The site on this bacterial molybdopterin synthase sulfur carrier subunit posed a mixed chemical problem. Its helices and loops set acidic side chains beside aliphatic and aromatic ones, so an antibody Fv had to cover nonpolar surface without leaving carboxylates buried and unpaired. Every structure and outcome described here came from computation, and none was measured.

Target sequence: MKIKVKGYFNFKEAFRNLGISEIEMAGGTVIGLFDDLFDRFGEEVTDLIYDSRTNRVRGDIRILLNGRHIVHLPKGLDTELKEGDEVALFPPVAGG

Starting Fv: VH: QVQLQESGAEVMKPGASVKISCKATGYTFTKRNMEWMKQRPGGGLEYIGEINPLSGSTYYNEKFKGKATFTADTSSNTAYMQLSSLTSEDSAVYYCARGILLIDYWGQGTTLTVSS VL: DIELTQSPATLSVTPGDSVSLSCRASQSISSYLHWYQQKSHEPPRLLIKYAVQRASGIPSRFSGSGSGTDFTLSINSVETEDFGMYFCGQNRELPITFGGGTKLEIK

Here is the predicted structure of the unmutated complex.
């Protein structure tokens, strides 16, 4: 199963430098995709997504599945991914 | 390469205390929680709790409150678990493990034997 | 606490057989179920994360399935190096809990 991964703003530069654009997965969820990114690409991508203080995915970033905020999905981060899905990541908006 | 090196086996008398160390290499110590587990001979795994080395924040499984105390030394990249008031029920292998959303790397284990 | 029940307790098989190990949670844990392998005198090793995803370096003969409360670890064509203990563990909520384990042994 191929999942498209897009980063915007500082995520875009990090993902470009690491070569992140598509991830092959045997299946899984949005949270499973993030764990896979952490395992494959190390602390640089982990630090963009994971908050070590709370031991959770950062609450101040925006995560879109096929253009829709995961906070509006019934299962949120537990949402199952399918072939060709796109996960987009945005940093916090300054002053906002 | 992530490595978690635990301190060596301990033989202790009832009523004593012991401090098990877990030295982390191959990753940034302060950016991951350290998890602690107990495994009795022939038994399953039990979760003791965790420490956030950056903030010092801890969580203890209710079963181990008052038994286990976690600390971390960021200057030496070493986490510690102290077990107090030892009894024969504390005889087990103790593991430290790294957590990133899940437990992914385990130390080699520290065998604790508590006997008269 | 979320209880994980593994079955069977022991599987006796011949190399080349295919097997399935079960893990049932006392309440829904979504996909937050992970499988660990523990060989004699070794620490546990992560095999399957989030129910279905193989960890880095894990052979393709290992696969996971399930979500919610019922989970399965499958080993296609067991090899001699696969004998040992298998544990499921959940991190949906604290405390983290583990199943009692399934021993995979040579027949």
């Amino acid at each position: 199963m191929k999942i498209k991964v897009k980063g915007y703003f500082n995520f875009k530069e990090a993902f470009r430098n690491l070569g992140i654009s598509e991830i092959e997965m045997a299946g899984g969820t949005v949270i499973g995709l993030f764990d896979d990114l952490f395992d494959r690409f190390g602390e640089e991508v982990t630090d963009l997504i994971y908050d070590s203080r709370t031991n959770r995915v950062r609450g101040d970033i925006r995560i879109l599945l096929n253009g829709r905020h995961i906070v509006h999905l019934p299962k949120g981060l537990d949402t199952e991914l399918k072939e060709g899905d796109e996960v987009a990541l945005f940093p916090p908006v300054a002053g906002g | 390469q992530v490595q978690l090196q635990e301190s060596g086996a301990e033989v202790m008398k009832p009523g004593a205390s012991v401090k098990i160390s877990c030295k982390a290499t191959g990753y940034t110590f302060t950016k991951r929680n350290m998890e602690w587990m107990k495994q009795r001979p022939g038994g399953g795994l039990e979760y003791i709790g965790e420490i956030n080395p950056l903030s010092g924040s801890t969580y203890y499984n209710e079963k181990f409150k008052g038994k286990a105390t976690f600390t971390a030394d960021t200057s030496s990249n070493t986490a510690y678990m102290q077990l107090s008031s030892l009894t024969s029920e504390d005889s087990a292998v103790y593991y430290c493990a790294r957590g990133i959303l899940l437990i992914d790397y385990w130390g080699q284990g520290t065998t604790l034997t508590v006997s008269s | 606490d979320i209880e994980l029940t593994q079955s069977p307790a022991t599987l006796s098989v011949t190399p080349g057989d295919s097997v399935s190990l079960s893990c049932r949670a006392s309440q829904s844990i979504s996909s937050y179920l992970h499988w660990y392998q523990q060989k004699s005198h070794e620490p546990p090793r992560l095999l399957i994360k989030y129910a279905v995803q193989r960890a880095s370096g894990i052979p393709s003969r290992f696969s996971g399935s399930g979500s919610g409360t019922d989970f399965t670890l499958s080993i296609n064509s067991v090899e001699t190096e696969d004998f040992g203990m298998y544990f499921c563990g959940q991190n949906r909520e604290l405390p983290i809990t583990f199943g009692g384990g399934t021993k995979l042994e040579i027949k």

Numbering runs sequentially along each chain and follows no antibody scheme. Binder residues carry the prefix VH or VL, and residues without one belong to the target.

VH I100L, in CDR-H3, ranked better than the starting design. The isoleucine had rested against F38. Leucine kept that contact, reached Y50 as well, and hydrogen-bonded to it through the binder backbone. Since the two side chains are isomers, moving the branch point away from the main chain probably improved the fit against these aromatic rings. This variant became the working design.

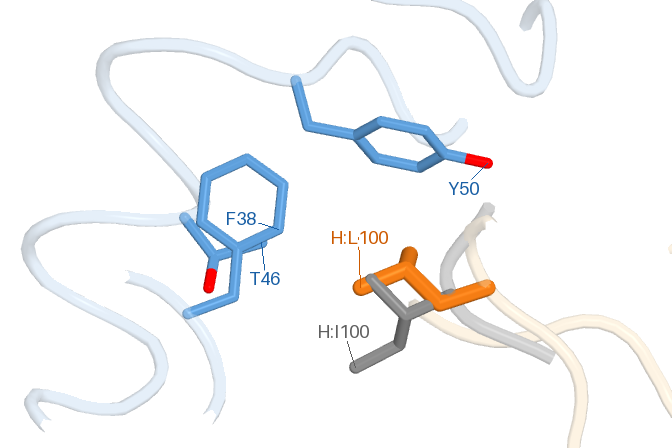
VH I100L beside target F38, T46 and Y50, with the old side chain in gray, the new one in orange and target residues in blue. In every panel, a dashed line is a polar contact in that particular model; the text goes by what most predictions agree on, which may be fewer bonds.

VL V52I, in CDR-L2, ranked worse and was dropped. Valine and isoleucine both lay against G27 in a target loop, so the extra carbon found no new partner. Elsewhere, VH L102 settled against D35. These contacts did not explain the decline.

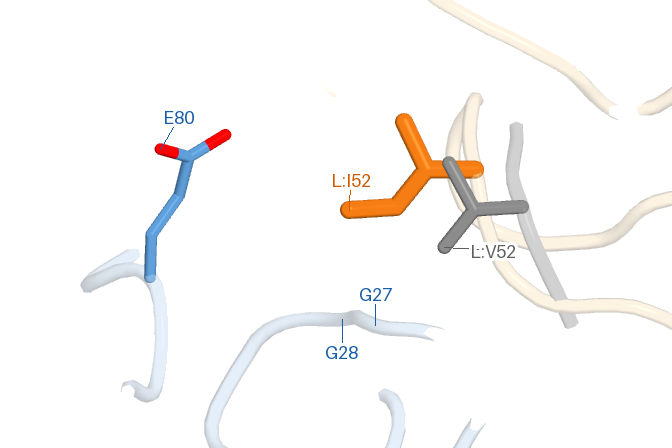
VL V52I with target G27, G28 and E80.

The combination VH L100M + VH L101Y + VL S30G ranked worse than the working design. Methionine at VH 100 still touched Y50 but gave up F38 and the backbone hydrogen bond. At VH 101, leucine had contacted I31, D35, F38 and Y50. Tyrosine traded D35 and F38 for R56 and V57, hydrogen-bonding to the V57 backbone. The CDR-L1 glycine removed a glancing contact with D78. The withdrawal of both CDR-H3 residues from F38 was a plausible cause, though the changes could not be separated.

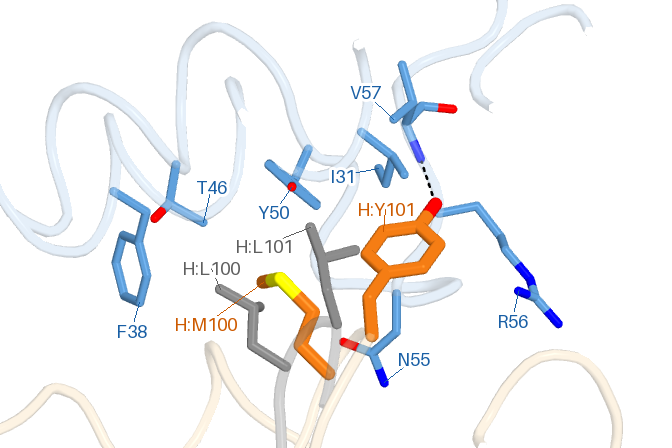
VH L100M and VH L101Y among target I31, F38, Y50, R56 and V57.

With VL P95T in CDR-L3, the design ranked worse. Neither residue made lasting contact with the target, so the interface offered no direct explanation. Proline restricts the backbone and may have helped hold the loop in shape. It stayed in the working design.

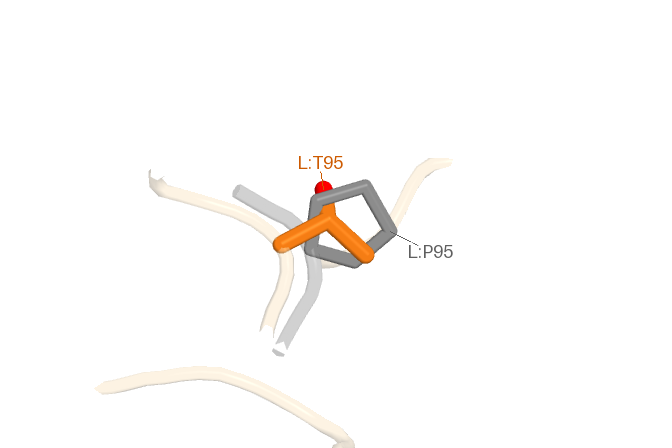
VL P95T, with no target residue near enough to be drawn.

VH L101M ranked better and was carried forward. Methionine met the same residues as leucine, namely I31, D35, F38 and Y50, while the framework residue VL K49 ceased to lie closely against D35. No new partner accounted for the gain. The flexible, unbranched thioether may simply have followed this surface more comfortably in that design.

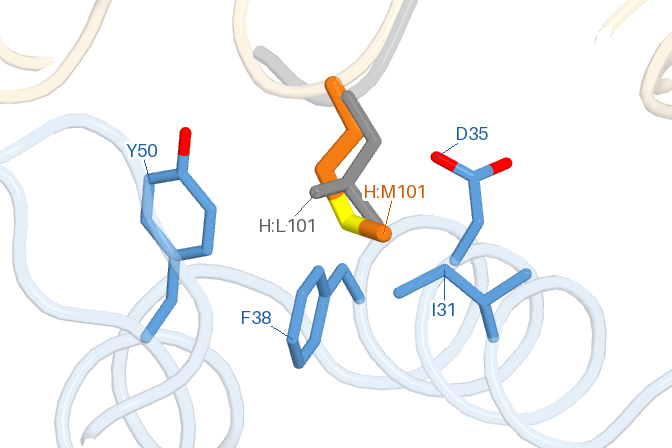
VH L101M with target I31, D35, F38 and Y50.

At the same position, VH M101Y ranked far worse. Methionine had occupied the middle of the nonpolar patch, but the tyrosine variant could not be placed reliably on the target, so its contacts could not be read. A rigid ring with a polar tip probably suited this spot poorly, consistent with the earlier combination containing it. Methionine was retained.

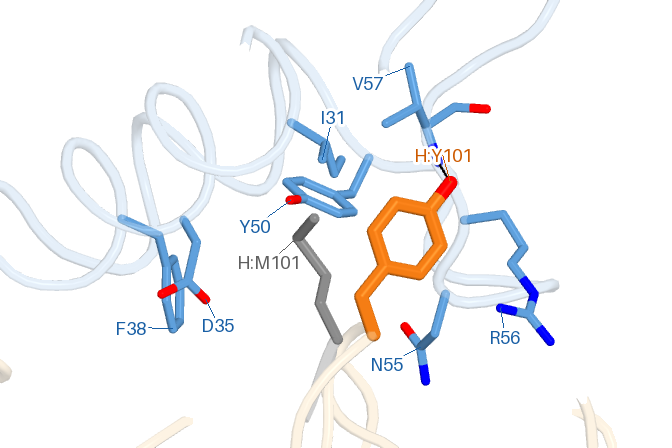
VH M101Y with target I31, D35, F38, Y50 and V57.

The CDR-H2 change VH N52T ranked worse and was set aside. Asparagine had hydrogen-bonded to the backbone of S52, whereas threonine bonded to N55. VL K49 also regained its close contact with D35. The shorter side chain may have been unable to reach the target's main chain, with the replacement bond a poorer substitute.

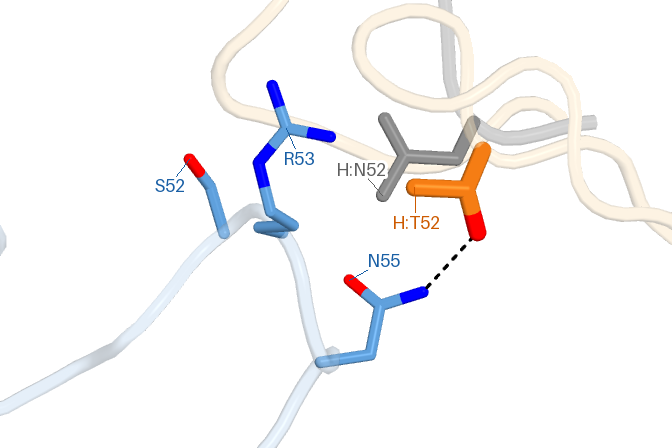
VH N52T near target S52, R53 and N55.

VH L54F + VH L100I + VL Y32E ranked far worse, and no trustworthy arrangement of the complex emerged. In the working design, VH L54 in CDR-H2 leaned on R53, VH L100 engaged F38 and Y50, and VL Y32 in CDR-L1 touched and hydrogen-bonded to D78. Glutamate would have brought a negative charge close to that aspartate, and isoleucine reversed an earlier gain. Either could have contributed, as could the bulkier phenylalanine. None was kept.

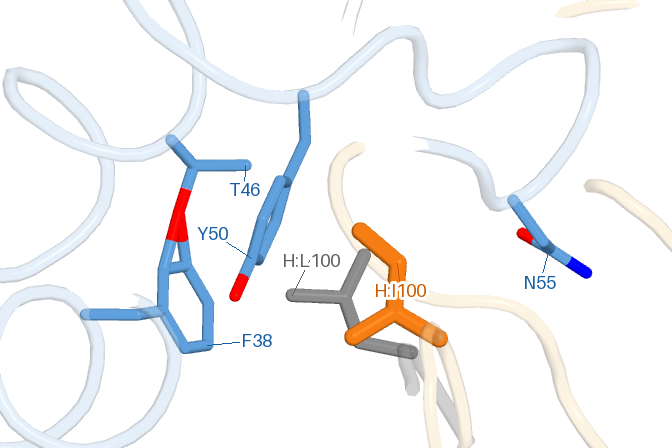
VH L100I with target F38, T46, Y50 and N55.

VL Y50H, in CDR-L2, left the ranking about unchanged. Tyrosine had covered I31, G32 and D35 on a target helix. The smaller histidine covered only G32 and D35, and VL K49 moved back against D35. The contact from this position to I31 therefore seemed dispensable, but the working design kept its tyrosine.

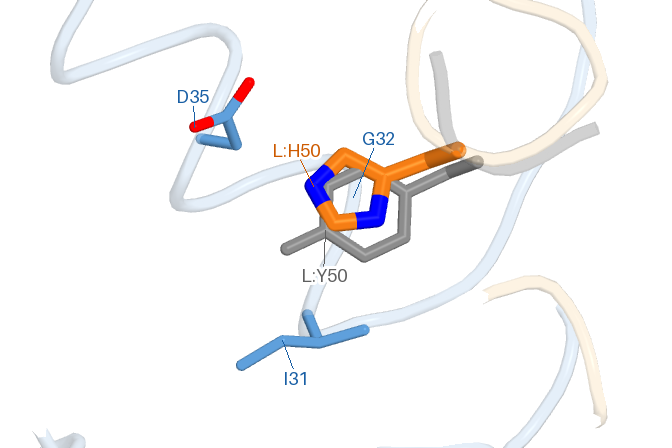
VL Y50H beside target I31, G32 and D35.

The variant carrying VH T28M + VH N52D + VL K49Y ranked far worse and was discarded. Its placement was too uncertain to describe new contacts. Beforehand, VH T28 in CDR-H1 had hydrogen-bonded to E43 through both side chain and backbone, VH N52 had bonded to the S52 backbone, and VL K49 had formed salt bridges with D35 and D39. Together the changes removed a hydroxyl, an amide donor and a positive charge while adding a negative one. That was probably a poor match for an acidic site, although no single change could be blamed.

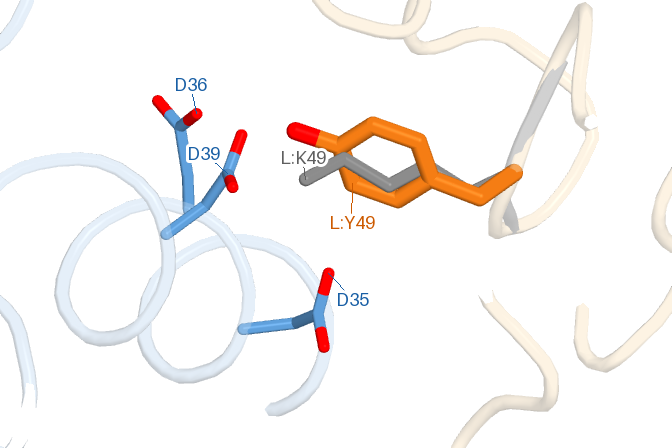
VL K49Y with target D35, D36 and D39, the variant superimposed on the working design's pose.

VH G99Y, in CDR-H3, ranked about level with the working design and was not adopted. Glycine had had no stable partner, while tyrosine reached N55. In CDR-H1, VH N33 exchanged its hydrogen bond to N55 for simple contact, and VH R32 gained a salt bridge with E43. VL K49 again rested against D35. There was evidently room for a ring, but the added contacts brought no net benefit.

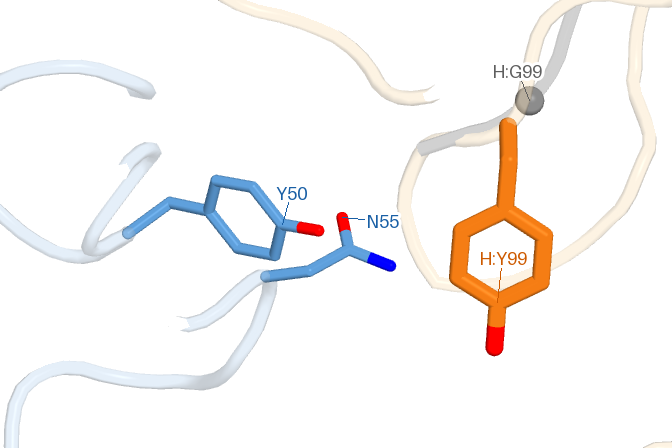
VH G99Y near target Y50 and N55.

Together, VH N33Q + VH L54W + VH M101F ranked worse. Glutamine preserved the hydrogen bond to N55 and lay closer against it, and tryptophan contacted R53 as leucine had. Phenylalanine kept all of methionine's partners and added V57. VH N52 gained a hydrogen bond to N55, but VL Q53 in CDR-L2 lost its bond to the G32 backbone. The larger VH side chains may have shifted the Fv at the expense of VL. The working design stayed as it was.

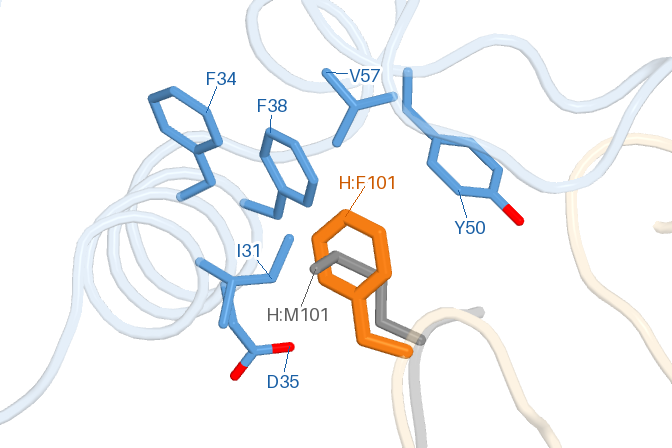
VH M101F among target I31, F34, D35, F38, Y50 and V57.

VH G99Y + VH L102R + VL Y50H ranked better, and all three changes entered the working design. Leucine at VH 102 in CDR-H3 had only grazed D35, whereas arginine lay along it and formed salt bridges with D35 and D39. VL H50 gave up I31 but now hydrogen-bonded to D35, and VH Y99 met N55. VH K31 in CDR-H1 gained contact with S52, VH N52 bonded to the R53 backbone, and VH N33 again touched N55 without its hydrogen bond. The tyrosine and histidine had each been neutral alone, which pointed to charge pairing by the arginine. It was not tested alone, however, so the gain may have depended on the combination.

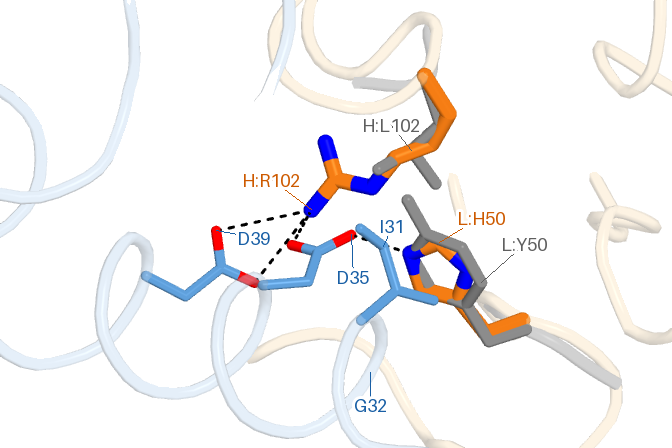
VL Y50H and VH L102R with target I31, G32, D35 and D39.

VL S30G made little difference to the ranking. Serine had only brushed D78, and glycine made no persistent contact, suggesting that this side chain contributed little at the edge of the site. Serine remained.

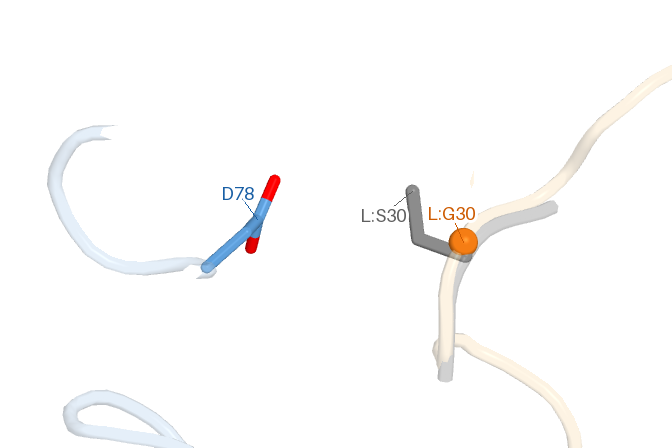
VL S30G beside target D78.

VH M101L + VL S30G + VL L94R ranked about the same as the working design and was not taken up. Leucine retained methionine's contacts and added F34, while VL G30 lightly touched D78. VL S31 acquired hydrogen bonds to D78 as VL Y32 lost its own. In CDR-L3, arginine replaced a leucine that had stayed clear of the target, putting a positive charge near R56. Gains and losses may have cancelled, or methionine's advantage over leucine may have depended on its surroundings.

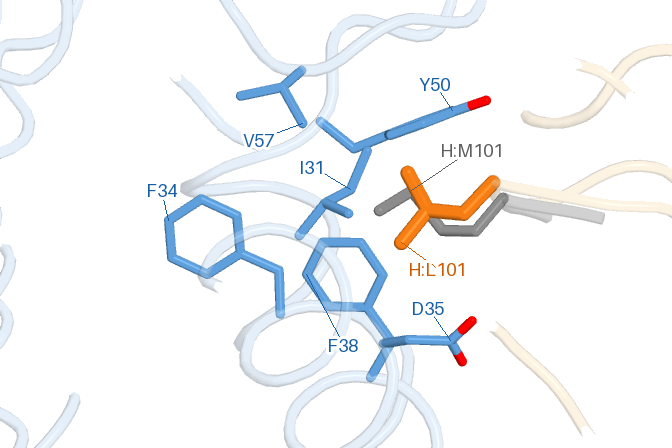
VH M101L with target I31, F34, D35, F38, Y50 and V57.

The best design overall carried VH G99Y + VH I100L + VH L101M + VH L102R + VL Y50H. It ranked far better than the start, and its interface was predicted with confidence.

Final Fv: VH: QVQLQESGAEVMKPGASVKISCKATGYTFTKRNMEWMKQRPGGGLEYIGEINPLSGSTYYNEKFKGKATFTADTSSNTAYMQLSSLTSEDSAVYYCARYLMRIDYWGQGTTLTVSS VL: DIELTQSPATLSVTPGDSVSLSCRASQSISSYLHWYQQKSHEPPRLLIKHAVQRASGIPSRFSGSGSGTDFTLSINSVETEDFGMYFCGQNRELPITFGGGTKLEIK

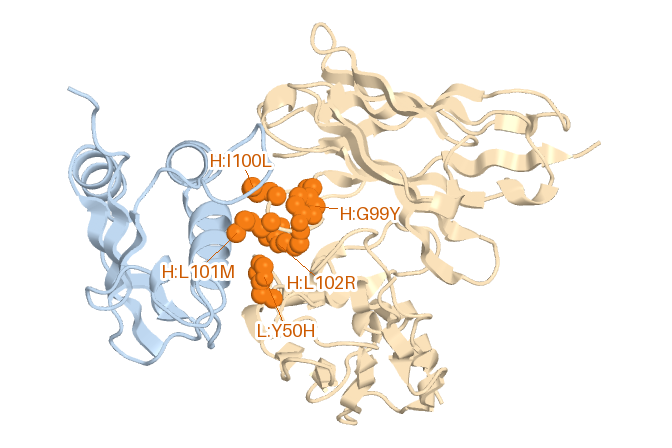
The whole final complex, with the target in pale blue, the binder in pale orange and side chains that differ from the start as orange spheres.

Taken together, the predictions favored a CDR-H3 that covered I31, F38 and Y50 with nonpolar, nonaromatic side chains: leucine at VH 100 and methionine at VH 101, where leucine was also workable. Next to that patch they favored positive charge, with VH R102 and VL K49 facing the acidic group of D35, D36 and D39, and either histidine or tyrosine at VL 50. The modelled rim was polar. VH T28, VH K31 and VH R32 addressed E43 and D47, VH N52 bonded to the backbone of S52 and R53, VL Q53 bonded to G32 and D36, and VL Y32 and VL R92 paired with D78. Most of those rim positions were never changed alone, so their individual weight remained uncertain.

The predictions disfavored tyrosine at VH 101, threonine at VH 52 or VL 95, and isoleucine at VL 52. They also went against combinations that enlarged several VH side chains at once or made the binder more negative opposite the target's carboxylates. Better predicted binding seemed to follow side-chain shape and complementary charge more than added contact alone.